The target is a heavy metal-binding domain-containing protein from Desulfurobacteriaceae.

Target sequence: MILSFGEIPHEHEIVNIAYAFAQQKMKTWFNGELPIDPVMRVVSMLEQQAEQLEANGVKNITIQITHAADEDGEMVVNVWGMGTIVRVKGVEEKKTEDGGRE

Starting nanobody, numbered sequentially: EVQLVESGGGLVQPGGSLTLSCAASGSISIVFRMAWYRQAPGKKRELVAGISLLGETDYMDSVKGRFTISRDNAKNSVYLQMNSLRAEDTAVYYCAAQIRTYAYRFSLRWGQGTLVTVSS

Co-folded model of the target and the binder:
């Protein structure tokens, strides 16, 4: 999966626009374990949507953040993401052969 | 391949200061959350401070107000400014990071550690 926060310079066609959202409580992540970064969660959601459409790229990934209170009044970070799902020409997805593209 | 390399450890007197640095290098696409852990002899490794890709920070209670985590995303680097050091801060400090490589995968990566000794 090709990921870009900008353009993809290789020839490609636009398949769809993807959106994703993740929320992380600000107070709960310090229990002795390192929580997953919510941006990483959002990026993974965009990738999964591209895979479901049998695409091989997401371009112009944009991330937006807000701070708010959740339903229980706890402080949270809201992370919104969007990206353009594309098929990049001349790139075969998920080759696992010896000496193949990764 | 990805490597995390810590530096800045050493011997310091109580009340003194040190700055730890950690740089991630290799085939990196994105470095998400970065963190510092420490392990004192005979104790479990514990999370000291963390910083998200977007700059959100948190600290274990015993270091709040004394330690400051920061990052430089252009250098894939994380820093720990340690002030007002105490004997109980003596430990091997480890850098950790949530890393995505240019290949489609996610992994938590660890450095080899840097020793901080607080002693008079």
């Amino acid at each position: 999966m090709i990921l870009s926060f900008g353009e993809i310079p290789h020839e490609h066609e636009i398949v769809n626009i993807a959106y994703a959202f993740a929320q992380q409580k600000m107070k709960t992540w310090f229990n002795g374990e390192l929580p997953i970064d919510p941006v990483m969660r959002v990026v993974s959601m965009l990738e999964q949507q591209a895979e479901q459409l049998e695409a091989n790229g997401v371009k112009n990934i944009t991330i937006q953040i807000t701070h708010a209170a959740d339903e229980d009044g706890e402080m949270v970070v809201n992370v919104w993401g969007m990206g353009t799902i594309v098929r990049v020409k001349g790139v075969e997805e998920k080759k696992t052969e010896d000496g193949g593209r990764e | 391949e990805v490597q995390l390399v810590e530096s800045g450890g050493g011997l310091v007197q109580p009340g003194g200061s040190l700055t730890l640095s950690c740089a991630a290098s290799g085939s990196i696409s994105i470095v998400f959350r970065m963190a510092w852990y420490r392990q004192a002899p005979g104790k479990k490794r514990e999370l000291v401070a963390g910083i998200s890709l977007l700059g959100e920070t948190d600290y274990m209670d015993s270091v709040k107000g004394r330690f400051t985590i920061s990052r430089d995303n252009a250098k894939n680097s994380v820093y720990l400014q340690m002030n007002s050091l105490r004997a109980e801060d003596t430990a091997v400090y480890y850098c950790a990071a949530q890393i995505r490589t240019y290949a489609y995968r996610f992994s938590l990566r660890w450095g080899q550690g840097t020793l901080v000794t607080v002693s008079s």

All structures and outcomes here are computed predictions, untested by experiment.

The first variant is Ile30Tyr + Ala35Tyr, in the binder's CDR1, where Ile30 rests on target Phe5 and Ala35 on target Leu34. The pair is a heavy loser for predicted binding. No reliable pose emerges, perhaps because one or both rings are too bulky.

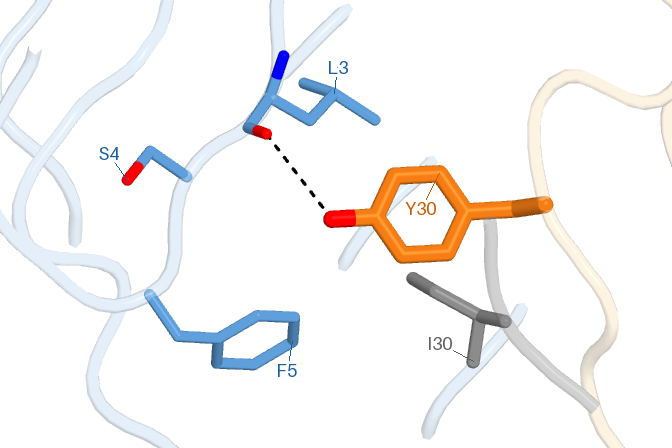
Ile30Tyr beside target Leu3, Ser4 and Phe5, with the old side chain gray, the new one orange and target residues blue. Here and below, any dashes link polar atoms that lie close in one sampled model; the discussion ignores those that don't recur across predictions.

Gly50Trp replaces a CDR2 glycine that grazes target Trp29. The computed outcome is essentially no change, and the parent sequence, the best design so far, stands. The indole lies against target Trp29, Leu34 and Pro35, but binder Leu53 leaves target Val39, possibly cancelling the gain.

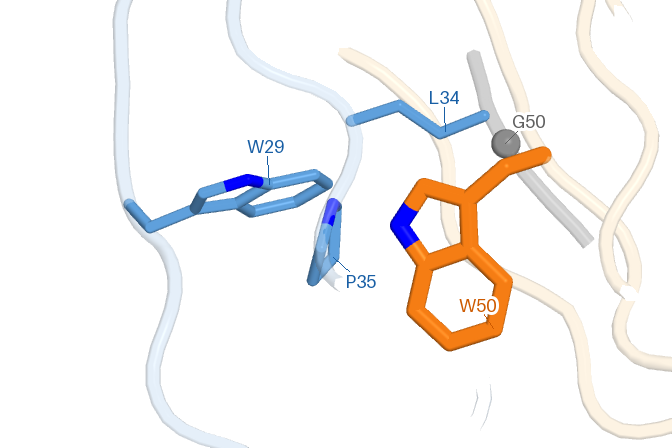
Gly50Trp with target Trp29, Leu34 and Pro35.

In Leu53Ile + Gln98Phe, the original CDR2 leucine touches target Val39 and hydrogen-bonds through its backbone to Asp37. The CDR3 glutamine touches target Leu34 and bonds to the backbone of Pro35 and Asp37. The pair is predicted to make a far looser binder. The model cannot place it confidently, and the substitutions' effects cannot be separated.

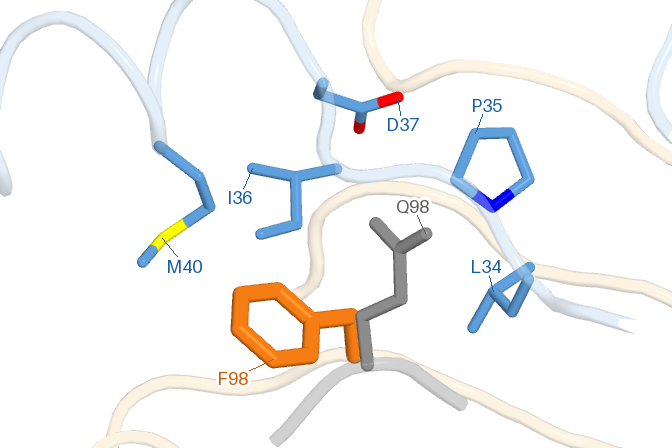
Gln98Phe with target Leu34 through Asp37 and Met40.

Gln98Leu changes only that backbone-bonding glutamine. With it in place, predicted binding falls. The pose becomes uncertain, and since leucine is similar in size but lacks the amide, the missing hydrogen bonds are the likely cause.

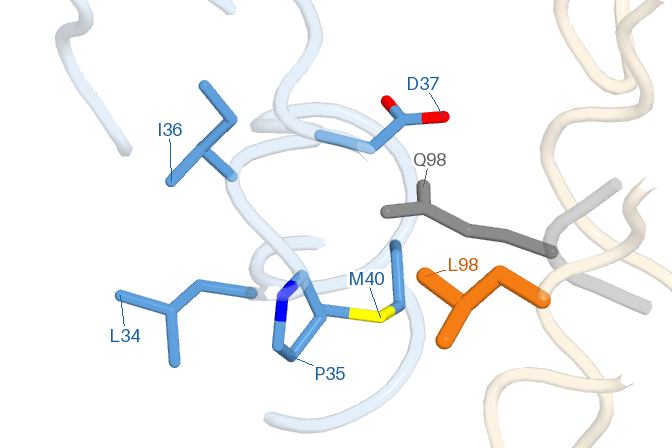
Gln98Leu with target Leu34 through Asp37 and Met40.

Glu56Asp shortens a CDR2 side chain that hydrogen-bonds to target His67 and touches Val77. The predicted binding verdict is favorable, and this variant becomes the parent sequence. Asp56 meets target Met26, while binder Leu47 gains target Gly32 and Glu33. The shorter acid may let the framework sit closer.

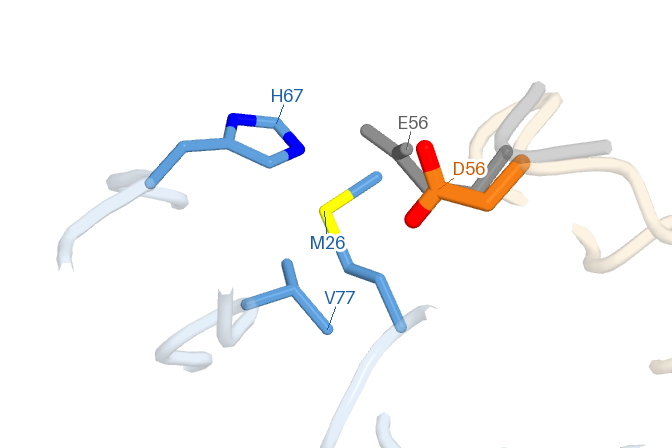
Glu56Asp with target Met26, His67 and Val77.

Leu53Ile + Tyr59Trp alters the leucine at target Asp37 and Val39, and a CDR2 tyrosine that brushes target Phe30. The pair is a loser for modelled binding. Ile53 preserves the leucine's contacts, but Trp59 finds no stable partner. Binder Tyr37 gains a bond to target Leu34's backbone, yet binder Leu47 loses its new contacts and Tyr104 leaves target Met1, suggesting poorer seating.

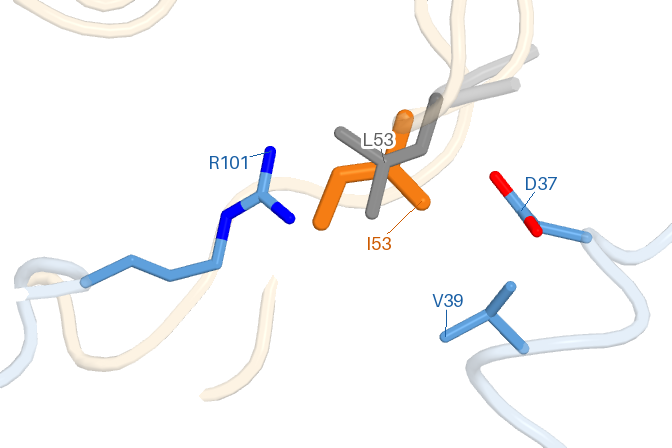
Leu53Ile with target Asp37, Val39 and Arg101.

Asp58Ser + Tyr59Trp changes the same tyrosine and its neighbor, which lies against target Trp29 and Phe30. The computed outcome for engagement is a loss. Ser58 keeps both partners and hydrogen-bonds to target Trp29, Trp59 only skims them, and binder Leu47 leaves target Glu33. Trp59, shared with the previous variant, is a plausible but unproven culprit.

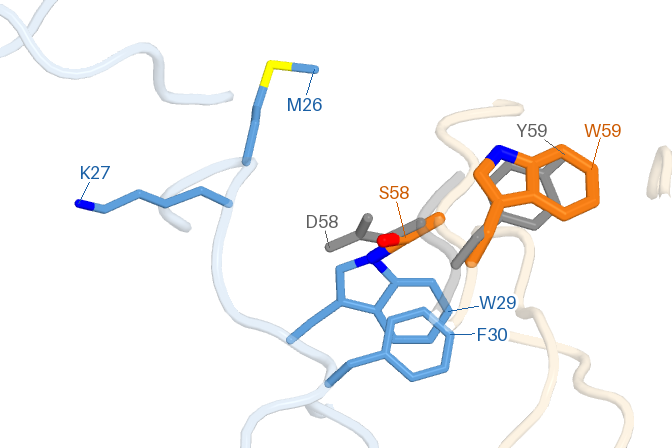
Asp58Ser + Tyr59Trp with target Met26, Lys27, Trp29 and Phe30.

Arg33Pro + Gln98Phe replaces residues that both hydrogen-bond to the target loop at Pro35 and Asp37. The CDR1 arginine also bonds to target Gln24. The expected result is a much looser binder than the parent sequence. No dependable pose remains, plausibly because proline lacks a backbone NH and neither new side chain can donate a hydrogen bond.

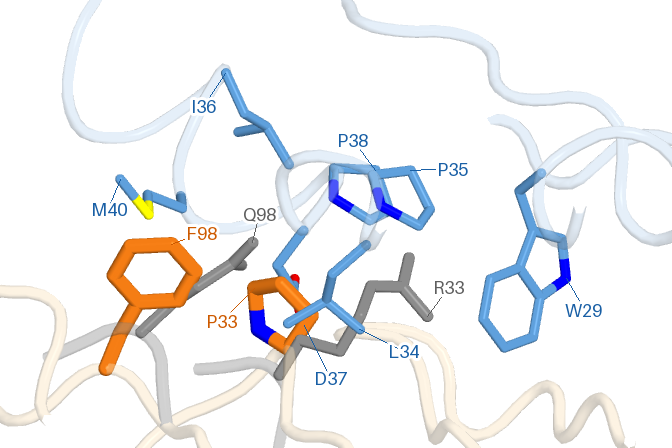
Arg33Pro + Gln98Phe laid onto the earlier design's pose, with target Trp29, Leu34 through Pro38 and Met40.

Arg33Leu changes that loop-binding arginine alone. With it in place, modelled binding falls. Leu33 keeps the backbone bond to target Asp37 and touches Trp29 and Leu34, but the pose shifts and binder Ala35 and Leu47 lose contacts. Arginine's polar reach probably helps position the nanobody.

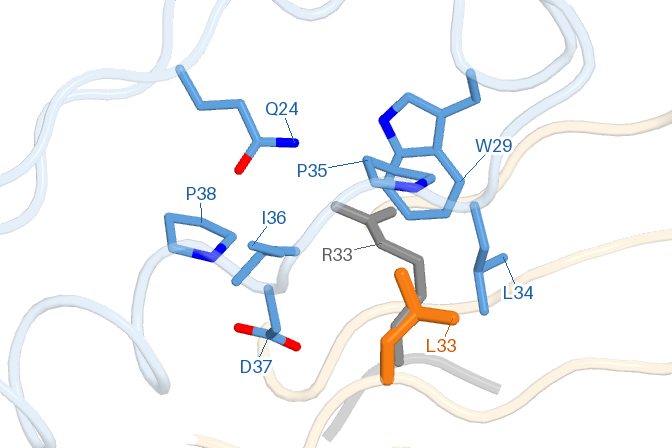
Arg33Leu with target Gln24, Trp29 and Leu34 through Pro38.

Ala103Pro + Phe106Tyr lies in CDR3, where the alanine has no lasting partner and the phenylalanine rests on the target helix at Met40 and Ser44. The predicted verdict is favorable, and both substitutions join the parent sequence. Tyr106 keeps that packing and hydrogen-bonds to target Glu47, although binder Ile30 leaves target Phe5. Pro103 has no steady contact but may stiffen the loop, so either substitution could contribute.

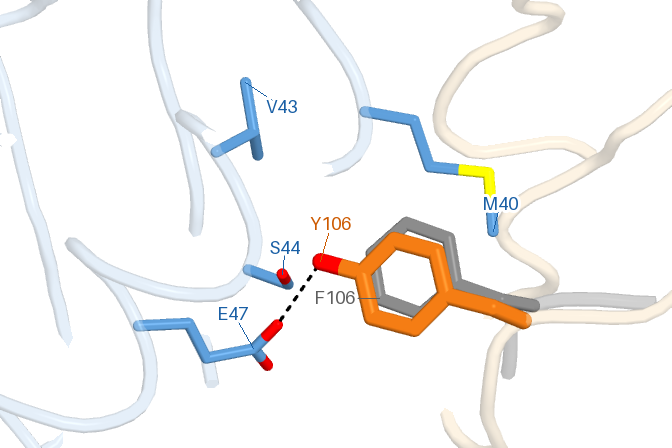
Phe106Tyr with target Met40, Val43, Ser44 and Glu47.

Asp58Asn neutralizes a side chain that now touches and hydrogen-bonds to target Trp29. It is a winner for predicted binding and is carried forward. In a shifted pose, Asn58 lies against target Trp29 and Phe30 without that bond. Binder Ile30 gains target Leu3 and Phe5, and binder Tyr37 gains target Leu34, while binder Phe32 and Arg33 shed some contacts. An amide is probably cheaper than a charge to bury against aromatic rings.

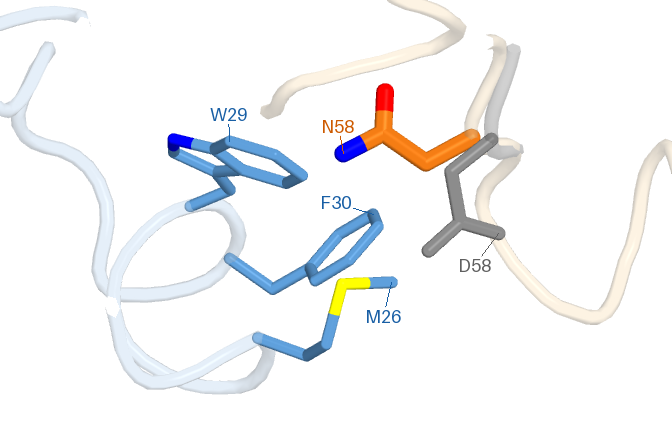
Asp58Asn with target Met26, Trp29 and Phe30, the old binder laid onto the new pose.

Phe32Val + Asn58Tyr shrinks the CDR1 residue covering target Val39, Met40 and Val43, and enlarges the one on target Trp29 and Phe30. The computed outcome is a large loss. The complex has no trustworthy pose, which could reflect a gap at the helix, crowding at the aromatic rings, or both.

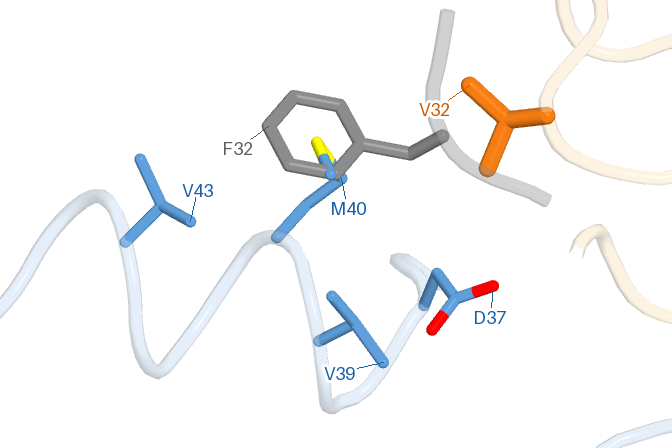
Phe32Val with target Asp37, Val39, Met40 and Val43.

In Arg33Tyr + Asp56Tyr, the arginine being replaced contacts target Trp29 and Asp37, while the aspartate now touches target Ile65 and bonds to His67. The pair is predicted to make a far looser binder. Tyr33 meets target Trp29, Leu34 and Pro35, Tyr56 meets target Met26 and Val77, and the bonds to target Asp37 and His67 survive. The pose shifts, trading contacts elsewhere, but these do not clearly explain so large a drop.

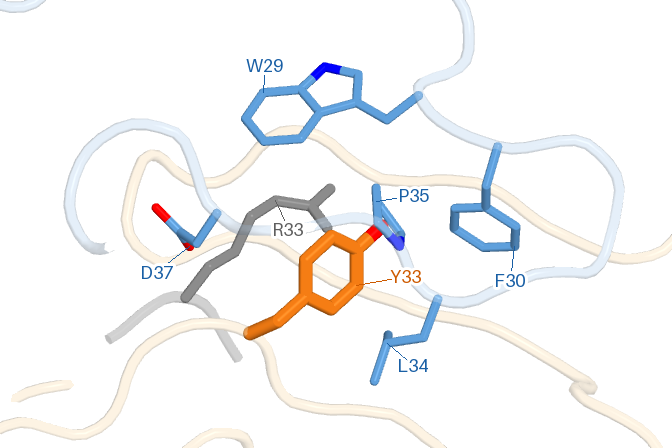
Arg33Tyr with target Trp29, Phe30, Leu34, Pro35 and Asp37.

Leu54Lys changes a CDR2 residue nestled against target strand residues Ile63 and Ile65. With it in place, predicted binding falls steeply. No convincing pose forms, probably because this hydrophobic patch cannot compensate for burying a charge.

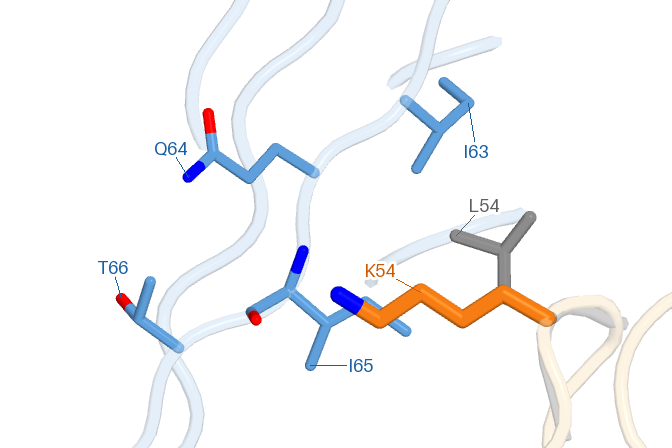
Leu54Lys laid onto the earlier design's pose, with target Ile63 through Thr66.

Arg100Tyr replaces a CDR3 arginine that forms a salt bridge with target Glu47, touches Leu3 and bonds to the Met1 backbone. The modelled verdict is unfavorable. Tyr100 keeps the same partners in a shifted pose, and binder Tyr102 and Pro103 reach target Met1 as binder Tyr104 leaves it. A neutral hydrogen bond to target Glu47 seems a poor substitute for the salt bridge.

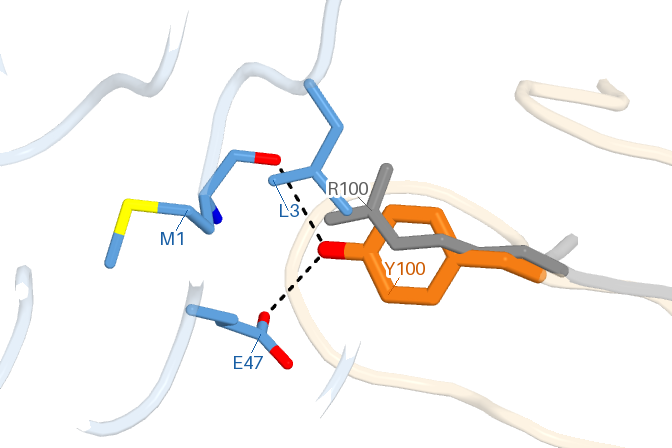
Arg100Tyr with target Met1, Leu3 and Glu47.

Ile30Val + Tyr106Val changes the isoleucine on target Leu3 and Phe5 and the tyrosine spanning target Met40, Ser44 and Glu47. The pair is a heavy loser for predicted binding. Its placement is uncertain, perhaps because the shorter valines cannot reach these surfaces, though neither is tested alone.

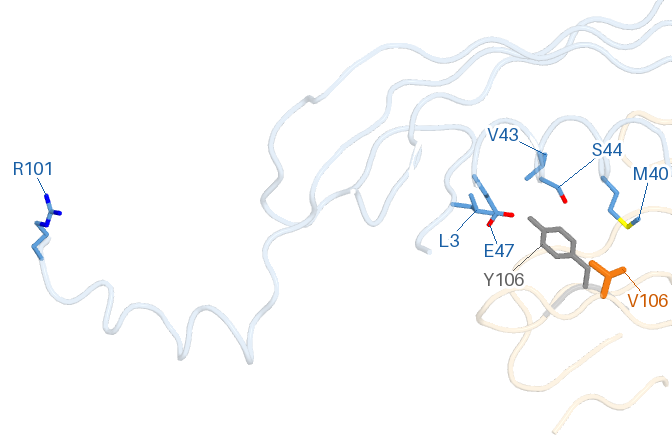
Tyr106Val with target Met40, Val43, Ser44 and Glu47.

Phe32Ile + Asp56Ile replaces the ring on target Val39, Met40 and Val43 and the acid at target Ile65 and His67. The computed outcome is a severe loss. No credible pose results, and the loss of either the ring's packing or the acid's hydrogen bond could be responsible.

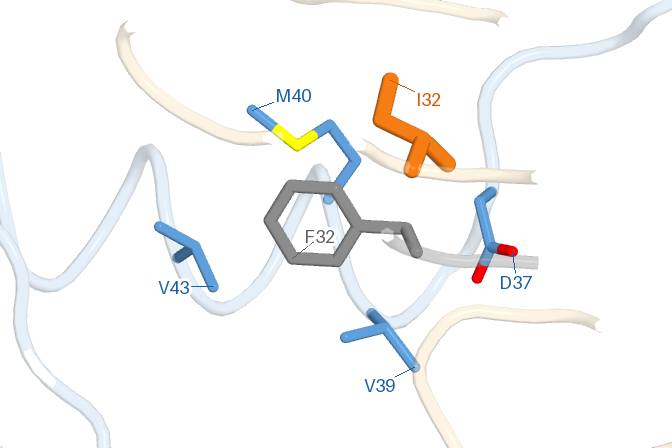
Phe32Ile with target Asp37, Val39, Met40 and Val43.

The best design carries Glu56Asp + Asp58Asn + Ala103Pro + Phe106Tyr. It is predicted to bind far better than the start, with a confidently modelled interface.

Final sequence: EVQLVESGGGLVQPGGSLTLSCAASGSISIVFRMAWYRQAPGKKRELVAGISLLGDTNYMDSVKGRFTISRDNAKNSVYLQMNSLRAEDTAVYYCAAQIRTYPYRYSLRWGQGTLVTVSS

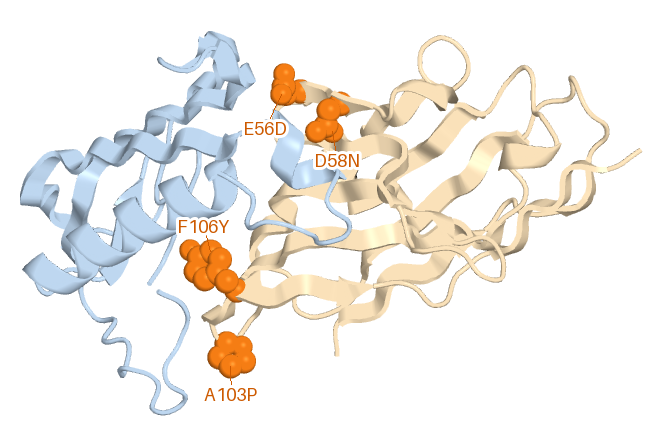
The final complex, with the target pale blue, the binder pale orange and side chains that differ from the start as orange spheres.

The predictions favor a binder that hydrogen-bonds to the target's Pro35 to Asp37 loop, through Gln98 and Arg33, and covers the nonpolar surfaces around it. That means hydrophobic Leu54 on target Ile63 and Ile65 and, judging from paired substitutions, aromatic Phe32 on target Val39, Met40 and Val43, and Ile30 on target Leu3 and Phe5.

Target Glu47 is best served by a positive charge at binder position 100, with Tyr106 alongside, favored together with Pro103. In CDR2, the predictions prefer short polar side chains: Asp56 at target His67, and neutral Asn58 on target Trp29 and Phe30.

They disfavor lysine at binder position 54, nonpolar replacements at 33 or 98, and loss of the salt bridge at 100. Larger aromatic side chains bring no predicted gain merely by touching more of the target.